# Reading a minibinder's interface with a PadR-family protein

The target was a transcription regulator PadR N-terminal domain-containing protein, and the starting design was a helical minibinder of 76 residues. Nothing was tested at the bench: the structures and all changes in binding were computational predictions.

Target sequence: MAMNDPDAYLKKFQKELSAGTVSLALLAVLAQADAPLYGYLIAKRLERLDGVLSGKQSALYPVLRNLEGAGLLQSHVEPSASGPPRRYYRITETGRDCLRAWTAAWRATRDSVDSVLEGTHS

Starting design: SLMEKVREFARDNPDDIIFVVEMVYEEAKEKLSEDKIDDIEETLRANLGGDPENEEAIRALIRELRELLAEKEAAQ

The predicted pose of the binder on its target:
Amino acid sequence: MAMNDPDAYLKKFQKELSAGTVSLALLAVLAQADAPLYGYLIAKRLERLDGVLSGKQSALYPVLRNLEGAGLLQSHVEPSASGPPRRYYRITETGRDCLRAWTAAWRATRDSVDSVLEGTHS
Amino acid sequence: SLMEKVREFARDNPDDIIFVVEMVYEEAKEKLSEDKIDDIEETLRANLGGDPENEEAIRALIRELRELLAEKEAAQ
């Protein structure tokens, strides 16, 4: 995009912000859930969070796979009474530890950026 | 659109047919027509066909979607 389109720059910024925050939001969604969630439900819950899943739903699987590979999530497959089998995800204890640490890091970053945006005494 | 999402699911997730068919089912089940089901099958086979496990999962998904469409049309 070479037209200096403000809307194009905003979309780019939103995508970069999503890429940096989606794992945190995903861990939080799973930590708050009463039971394991399958992929579609995770996607729908993240869609309710404006700006967090600004990419396509199809990009969710690489994030889930990476978090599971790191031991922060685990999954299992269950048959379904209607429709195809579903893969359910749950957060692990290591994932809960990471969620705690990442939440603290996010809040520190949020406060720092907000201070700069206020512009007078930062 | 539905078909843009189907193409993206298939292209972005070549290694997890379970995830792909799950997402396609959930996005398509309220928007069914024979033409859309045919388009879904063609698109999934073009991107993920050849592998016997994938072929079986696609066939099962299409069967489920056609059964659901028939059920909805009978209830009208």

The binder's first helix lay against target Lys56, Gln57 and Ser58, and the following loop reached target Tyr61, Arg65 and Arg87. Its second helix ran past target Tyr38, Tyr40, Val77 and Arg86, while its fourth touched the target loop at Gly83. All swaps were in the binder, and each design was built from and compared with the best so far, called the working design.

## 1. Asn13→Leu + Glu22→Met + Glu27→Phe

Asn13, in the loop, rested on target Tyr61. In helix 2, Glu22 lay against target Tyr38 and Arg86 and hydrogen-bonded to the backbone of target Gly39 and Tyr40, while Glu27 grazed target Tyr40 and Gln57.

Predicted binding was greatly reduced, and no reliable pose emerged. Methionine cannot reproduce a carboxylate's hydrogen bonds, which was one plausible cause among these swaps.

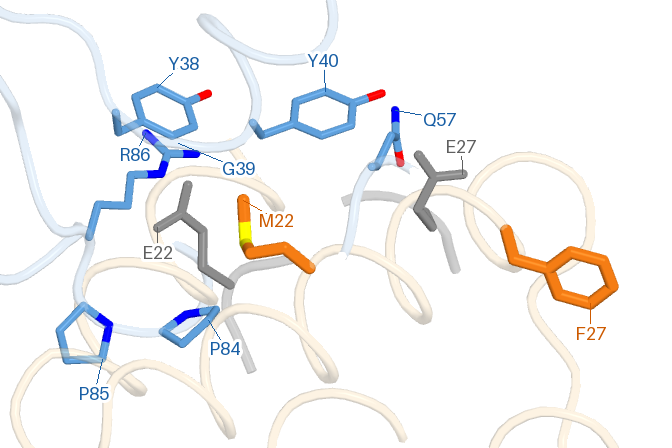
Glu22→Met and Glu27→Phe laid onto the earlier pose near target Tyr38, Tyr40 and Arg86, with old side chains gray, new ones orange and target residues blue. Here and below, any dashes link polar atoms that lie close in one sampled model; a bond that most other predictions lack is treated as absent in the text.

## 2. Val21→Leu

Val21, in helix 2, sat against target Pro84.

Computed binding went up, and this became the working design. Leucine kept the same partner, and its longer hydrocarbon chain probably covered the proline ring better. Elsewhere, binder Lys5 gained a hydrogen bond to target Gln57.

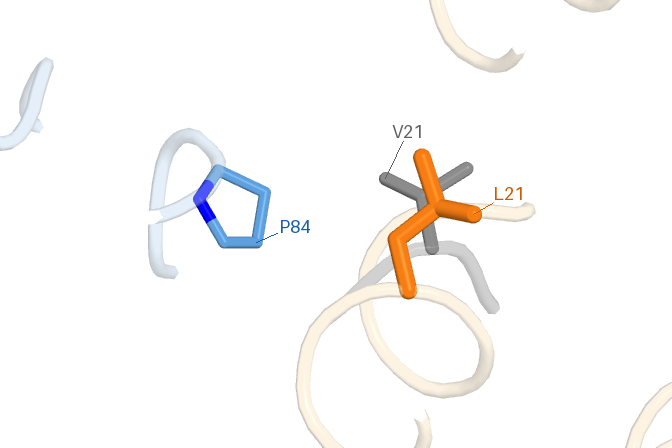
Val21→Leu beside target Pro84.

## 3. Glu8→Asp + Asp15→Glu + Ile18→Leu

Glu8, in helix 1, touched target Lys56 and hydrogen-bonded to target Ser58. Asp15, in the loop, now had no lasting partner, and Ile18, in helix 2, contacted target Val77, Arg86 and Arg87.

Predicted binding was essentially unchanged, so the swaps were dropped. Asp8 and Glu15 formed salt bridges with target Lys56 and Arg65, respectively, and Leu18 lay on target Val77 and Pro85. Each swap preserved its chemical class, and gains may have offset losses.

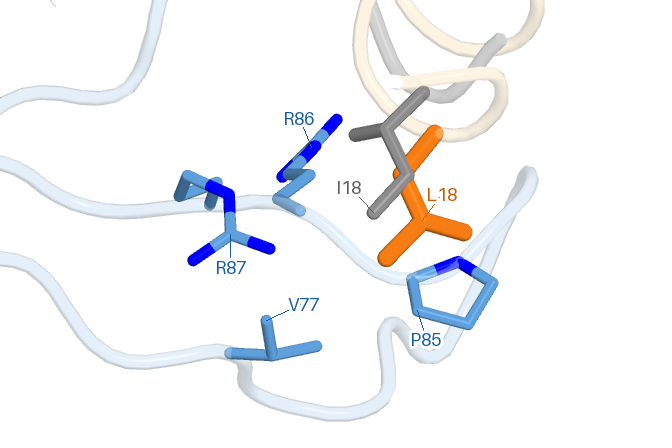
Ile18→Leu among target Val77, Pro85, Arg86 and Arg87.

## 4. Lys5→His + Asp16→Pro + Glu27→Met

Lys5, in helix 1, hydrogen-bonded to target Gln57. Asp16, in the loop, hydrogen-bonded to target Tyr61 and paired with target Arg87, and Glu27 now hydrogen-bonded to target Tyr40.

Computed binding fell sharply. His5 had no regular partner, Pro16 merely rested on target Tyr61, and Met27 brushed target Gln57. Proline may have constrained the loop unfavorably, or the lost bond at position 27 may have mattered.

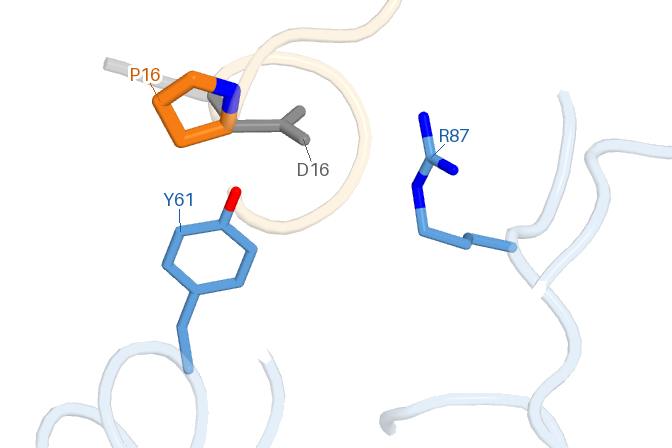
Asp16→Pro near target Tyr61 and Arg87.

## 5. Glu8→Arg

Glu8 lay against target Lys56 and Ser58, hydrogen-bonding to the serine.

The swap was expected to reduce affinity and was discarded. Arg8 kept only a packing contact with target Ser58, and binder Asp12 lost its salt bridge to target Lys56. A positive charge probably suited this lysine's surroundings poorly, consistent with the tolerance of aspartate in design 3.

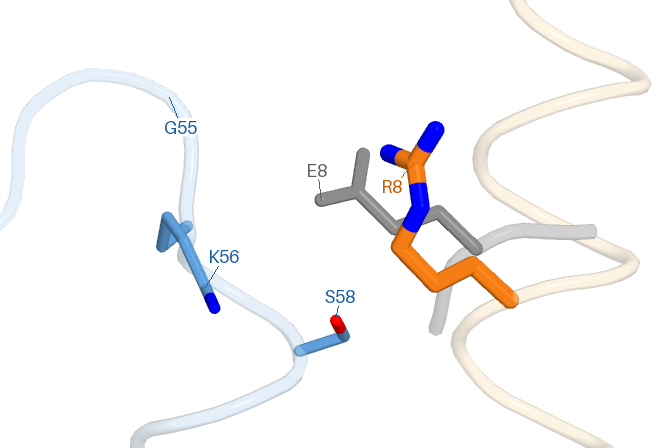
Glu8→Arg near target Gly55, Lys56 and Ser58.

## 6. Asp39→Glu

Asp39, in helix 3, made no consistent contact with the target.

Predicted binding held level, and the working design stood. Glu39 found no partner either, as one might expect of a conservative swap away from the interface.

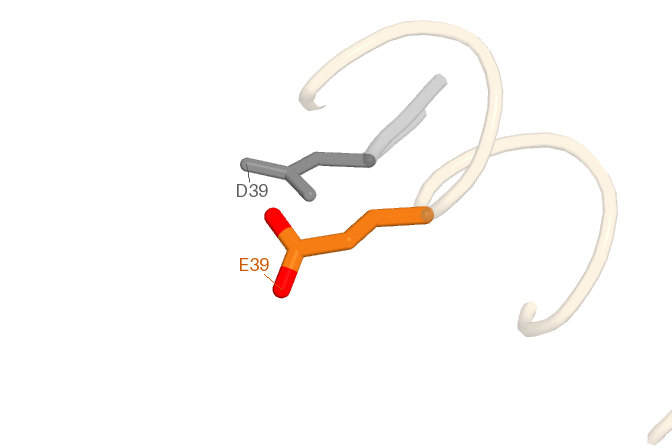
Asp39→Glu, with no target residue close enough to draw.

## 7. Asp12→Asn + Ile18→Met + Glu64→Arg

Asp12, in helix 1, paired with target Lys56 and hydrogen-bonded to target Ser58. Ile18 touched target Val77, Arg86 and Arg87, and Glu64, in helix 4, hydrogen-bonded to the backbone of target Gly83.

Computed binding stayed about the same, and none of the swaps was kept. Asn12 retained the hydrogen bond without the salt bridge, Met18 still met target Val77 and Arg87, and Arg64 bonded to the backbone of target Ser82. Each replacement apparently did enough of its predecessor's job.

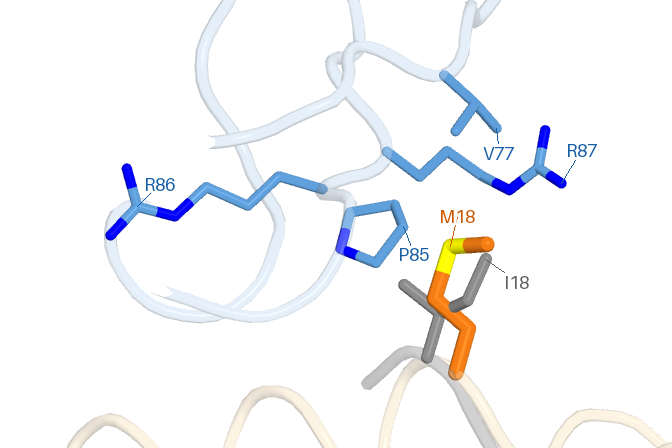
Ile18→Met among target Val77, Pro85, Arg86 and Arg87.

## 8. Asp15→Ser + Glu22→Tyr + Glu27→Phe

Asp15 had no stable partner. Glu22 hydrogen-bonded to the backbone of target Tyr40 and Arg87, and Glu27 hydrogen-bonded to target Tyr40.

A large drop in affinity was predicted, and the binder could not be placed with confidence. As in design 1, both glutamates were gone, and bulky rings probably could not replace their polar contacts.

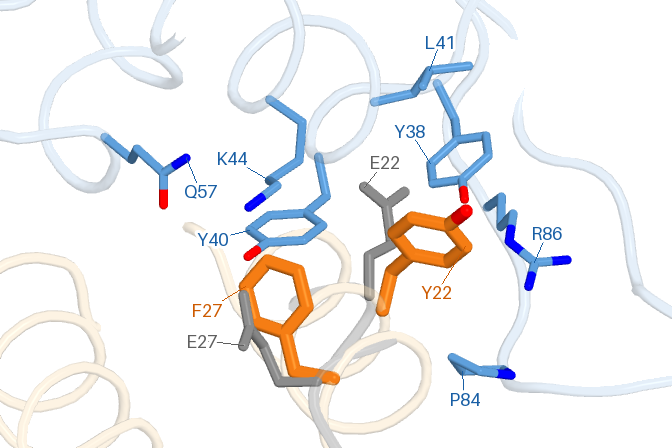
Glu22→Tyr and Glu27→Phe laid onto the earlier pose near target Tyr38, Tyr40, Lys44 and Arg86.

## 9. Tyr25→Leu

Tyr25, in helix 2, lay across target Ser82, Gly83 and Pro84.

Computed binding went down, so tyrosine stayed. Leu25 reached only target Pro84. A broad, flat ring likely covered this loop better than a shorter, branched side chain.

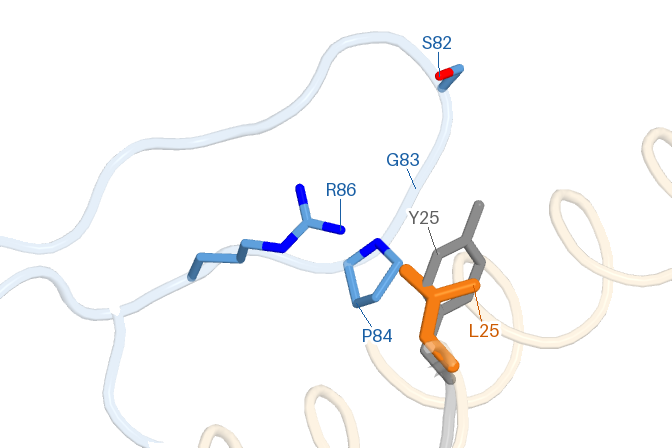
Tyr25→Leu beside target Ser82, Gly83 and Pro84.

## 10. Glu8→Asp + Phe9→Asp + Glu22→Ile

Glu8 contacted target Lys56 and Ser58, and its helix 1 neighbor Phe9 rested on target Gln57 and Ser58. Glu22 bonded to the backbone of target Tyr40 and Arg87.

Predicted binding was much reduced, leaving no trustworthy pose. Since Asp8 had been tolerated in design 3, suspicion fell on trading the ring at position 9 for a charge and removing the carboxylate at position 22.

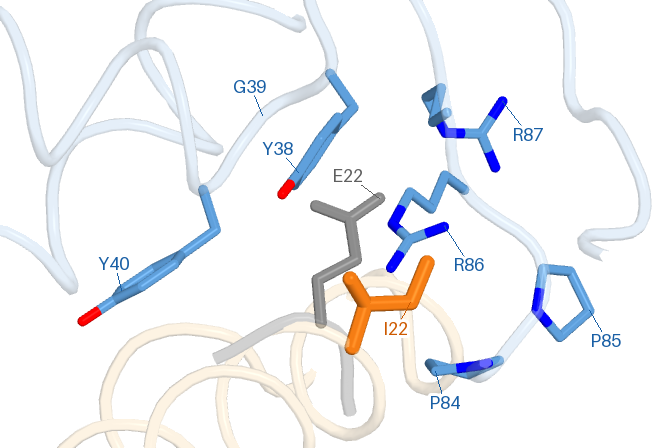
Glu22→Ile laid onto the earlier pose near target Tyr38, Tyr40, Arg86 and Arg87.

## 11. Asp16→Gly + Glu26→Asp + Glu64→Arg

Asp16 engaged target Tyr61 and Arg87. Glu26, in helix 2, hydrogen-bonded to target Tyr38, lay on target Tyr40 and paired with target Arg86. Glu64 bonded to the backbone of target Gly83.

Predicted binding was improved, and all three swaps entered the working design. Asp26 kept the glutamate's partners and added a salt bridge to target Lys44, while Arg64 bonded to the backbone of target Ser82. Gly16 hardly touched target Tyr61, but the backbone of binder Asp15 now hydrogen-bonded to that tyrosine, perhaps because glycine let the loop settle differently. No swap could be credited alone, though Asp16's salt bridge was evidently dispensable here.

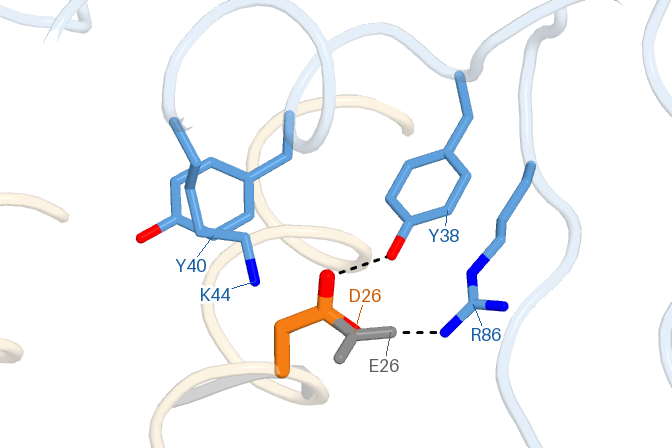
Glu26→Asp among target Tyr38, Tyr40, Lys44 and Arg86.

## 12. Met23→Phe + Asp35→Glu + Ala57→Met

Met23, in helix 2, rested on target Tyr40. Neither Asp35, in helix 3, nor Ala57, in helix 4, had a steady partner.

This combination was expected to enhance affinity and was carried forward. Phe23 lay against target Tyr40, which binder Phe9 now also reached. Glu35 stayed clear of the target, and Met57 grazed target Pro85. Aromatic packing around the tyrosine was a plausible explanation, although Phe23 was never tried alone.

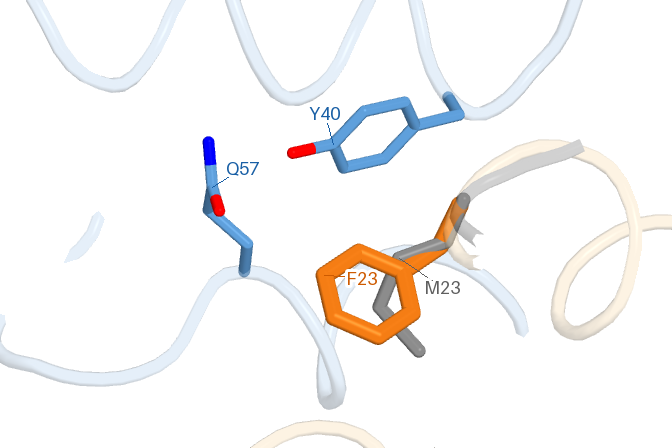
Met23→Phe near target Tyr40 and Gln57.

## 13. Asp12→Lys + Ile18→Arg + Glu27→Thr

Asp12 engaged target Lys56 and Ser58, Ile18 touched target Val77, Arg86 and Arg87, and Glu27 hydrogen-bonded to target Tyr40.

Computed binding dropped steeply, with no dependable pose. The swaps put positive charges where the target already offered lysine and arginine, so repulsion was likely. Shortening position 27 may have added to the cost.

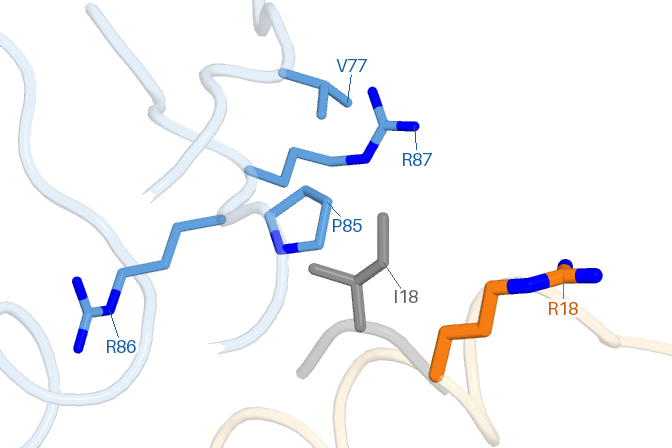
Ile18→Arg among target Val77, Pro85, Arg86 and Arg87.

## 14. Phe9→Ala + Tyr25→Phe + Glu27→Asp

Phe9 contacted target Tyr40, Gln57 and Ser58. Tyr25 covered target Gly83 and Pro84 and hydrogen-bonded to the backbone of target Ser82, while Glu27 bonded to target Tyr40.

Affinity was predicted to be far lower, and the binder's placement became uncertain. Every swap removed something: a ring, a hydroxyl or some reach. Any of these losses could have been responsible.

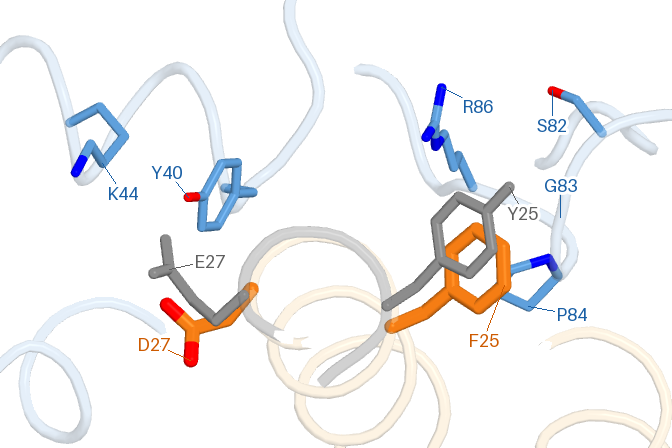
Tyr25→Phe and Glu27→Asp near target Tyr40, Lys44, Ser82 and Pro84.

## 15. Phe9→His + Asp15→Glu + Glu27→Pro

Phe9 lay on target Tyr40, Gln57 and Ser58, Asp15 now paired with target Arg65, and Glu27 bonded to target Tyr40.

Predicted binding was severely reduced, and no convincing pose was found. Glu15 had been tolerated in design 3. More probably, proline disrupted helix 2, or the smaller, more polar histidine stood in poorly for phenylalanine.

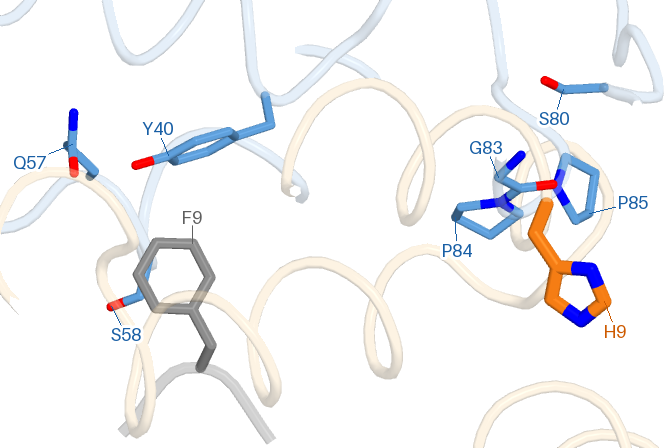
Phe9→His laid onto the earlier pose near target Tyr40, Gln57 and Ser58.

## 16. Asn13→Gln + Phe23→Trp + Asp26→Trp

Asn13 hydrogen-bonded to the backbone of target Ser58, and Phe23 rested on target Tyr40. Asp26 lay on that tyrosine too, hydrogen-bonding to target Tyr38 and pairing with target Arg86.

Computed binding went down markedly. Gln13 shifted to target Tyr61, Pro62 and Arg65. Both tryptophans touched target Tyr40, but position 26 lost its hydrogen bond and salt bridge, and binder Phe9 lost contact with that tyrosine. Crowding and lost polar contacts were both plausible causes.

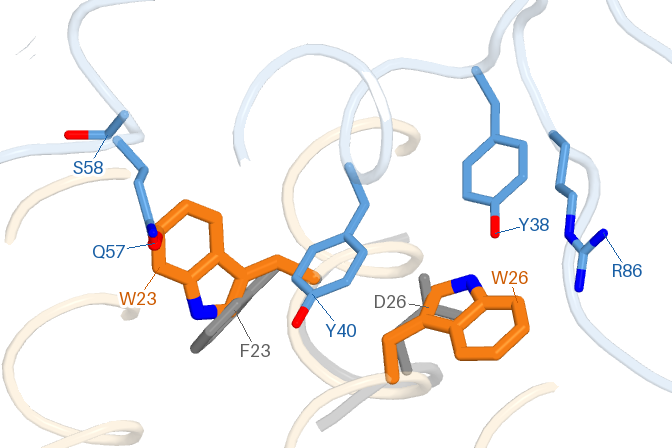
Phe23→Trp and Asp26→Trp near target Tyr38, Tyr40, Gln57 and Arg86.

## The final design

Design 12 was the best overall, with a confidently modelled interface and predicted binding far above that of the start. It carried Asp16→Gly + Val21→Leu + Met23→Phe + Glu26→Asp + Asp35→Glu + Ala57→Met + Glu64→Arg.

Final sequence: SLMEKVREFARDNPDGIIFVLEFVYDEAKEKLSEEKIDDIEETLRANLGGDPENEEMIRALIRRLRELLAEKEAAQ

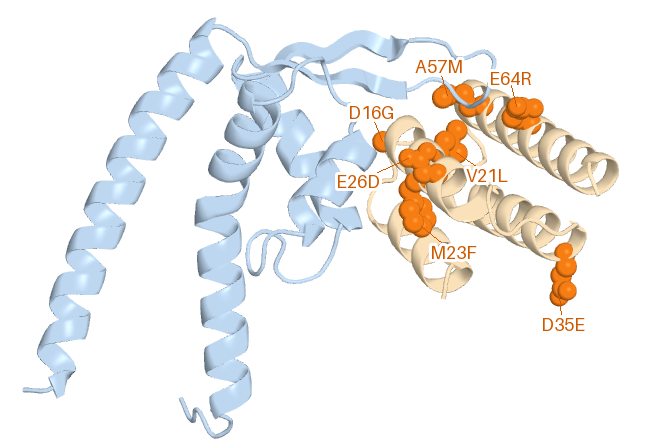
The final complex, with the target pale blue, the binder pale orange and side chains that differ from the start as orange spheres.

## What this target wants from a binder

The predictions favored aromatic packing around target Tyr40, supplied by binder Phe9, Phe19 and Phe23, although Phe19 was never varied. On the target's Ser82–Pro84 loop, single swaps supported leucine over valine at binder position 21 and tyrosine over leucine at position 25. Beside target Val77, binder position 18 accepted isoleucine, leucine or methionine.

They also favored acidic side chains on this positively charged surface: binder Glu22 against the target backbone, Asp26 by target Tyr38 and Arg86, and Glu27 at target Tyr40. Near target Lys56 and Ser58, binder position 8 suited an acid, and position 12 aspartate or asparagine. Binder Gly16 and Arg64 belonged to a favorable combination, but their separate contributions remained unknown.

The predictions argued against positive charge at binder positions 8, 12 and 18, proline at 16 or 27, and tryptophans at 23 and 26. Every design that replaced binder Phe9, Glu22 or Glu27 had much weaker predicted binding. Of these warnings, only the one against Arg8 came from a single swap, so the others were less certain.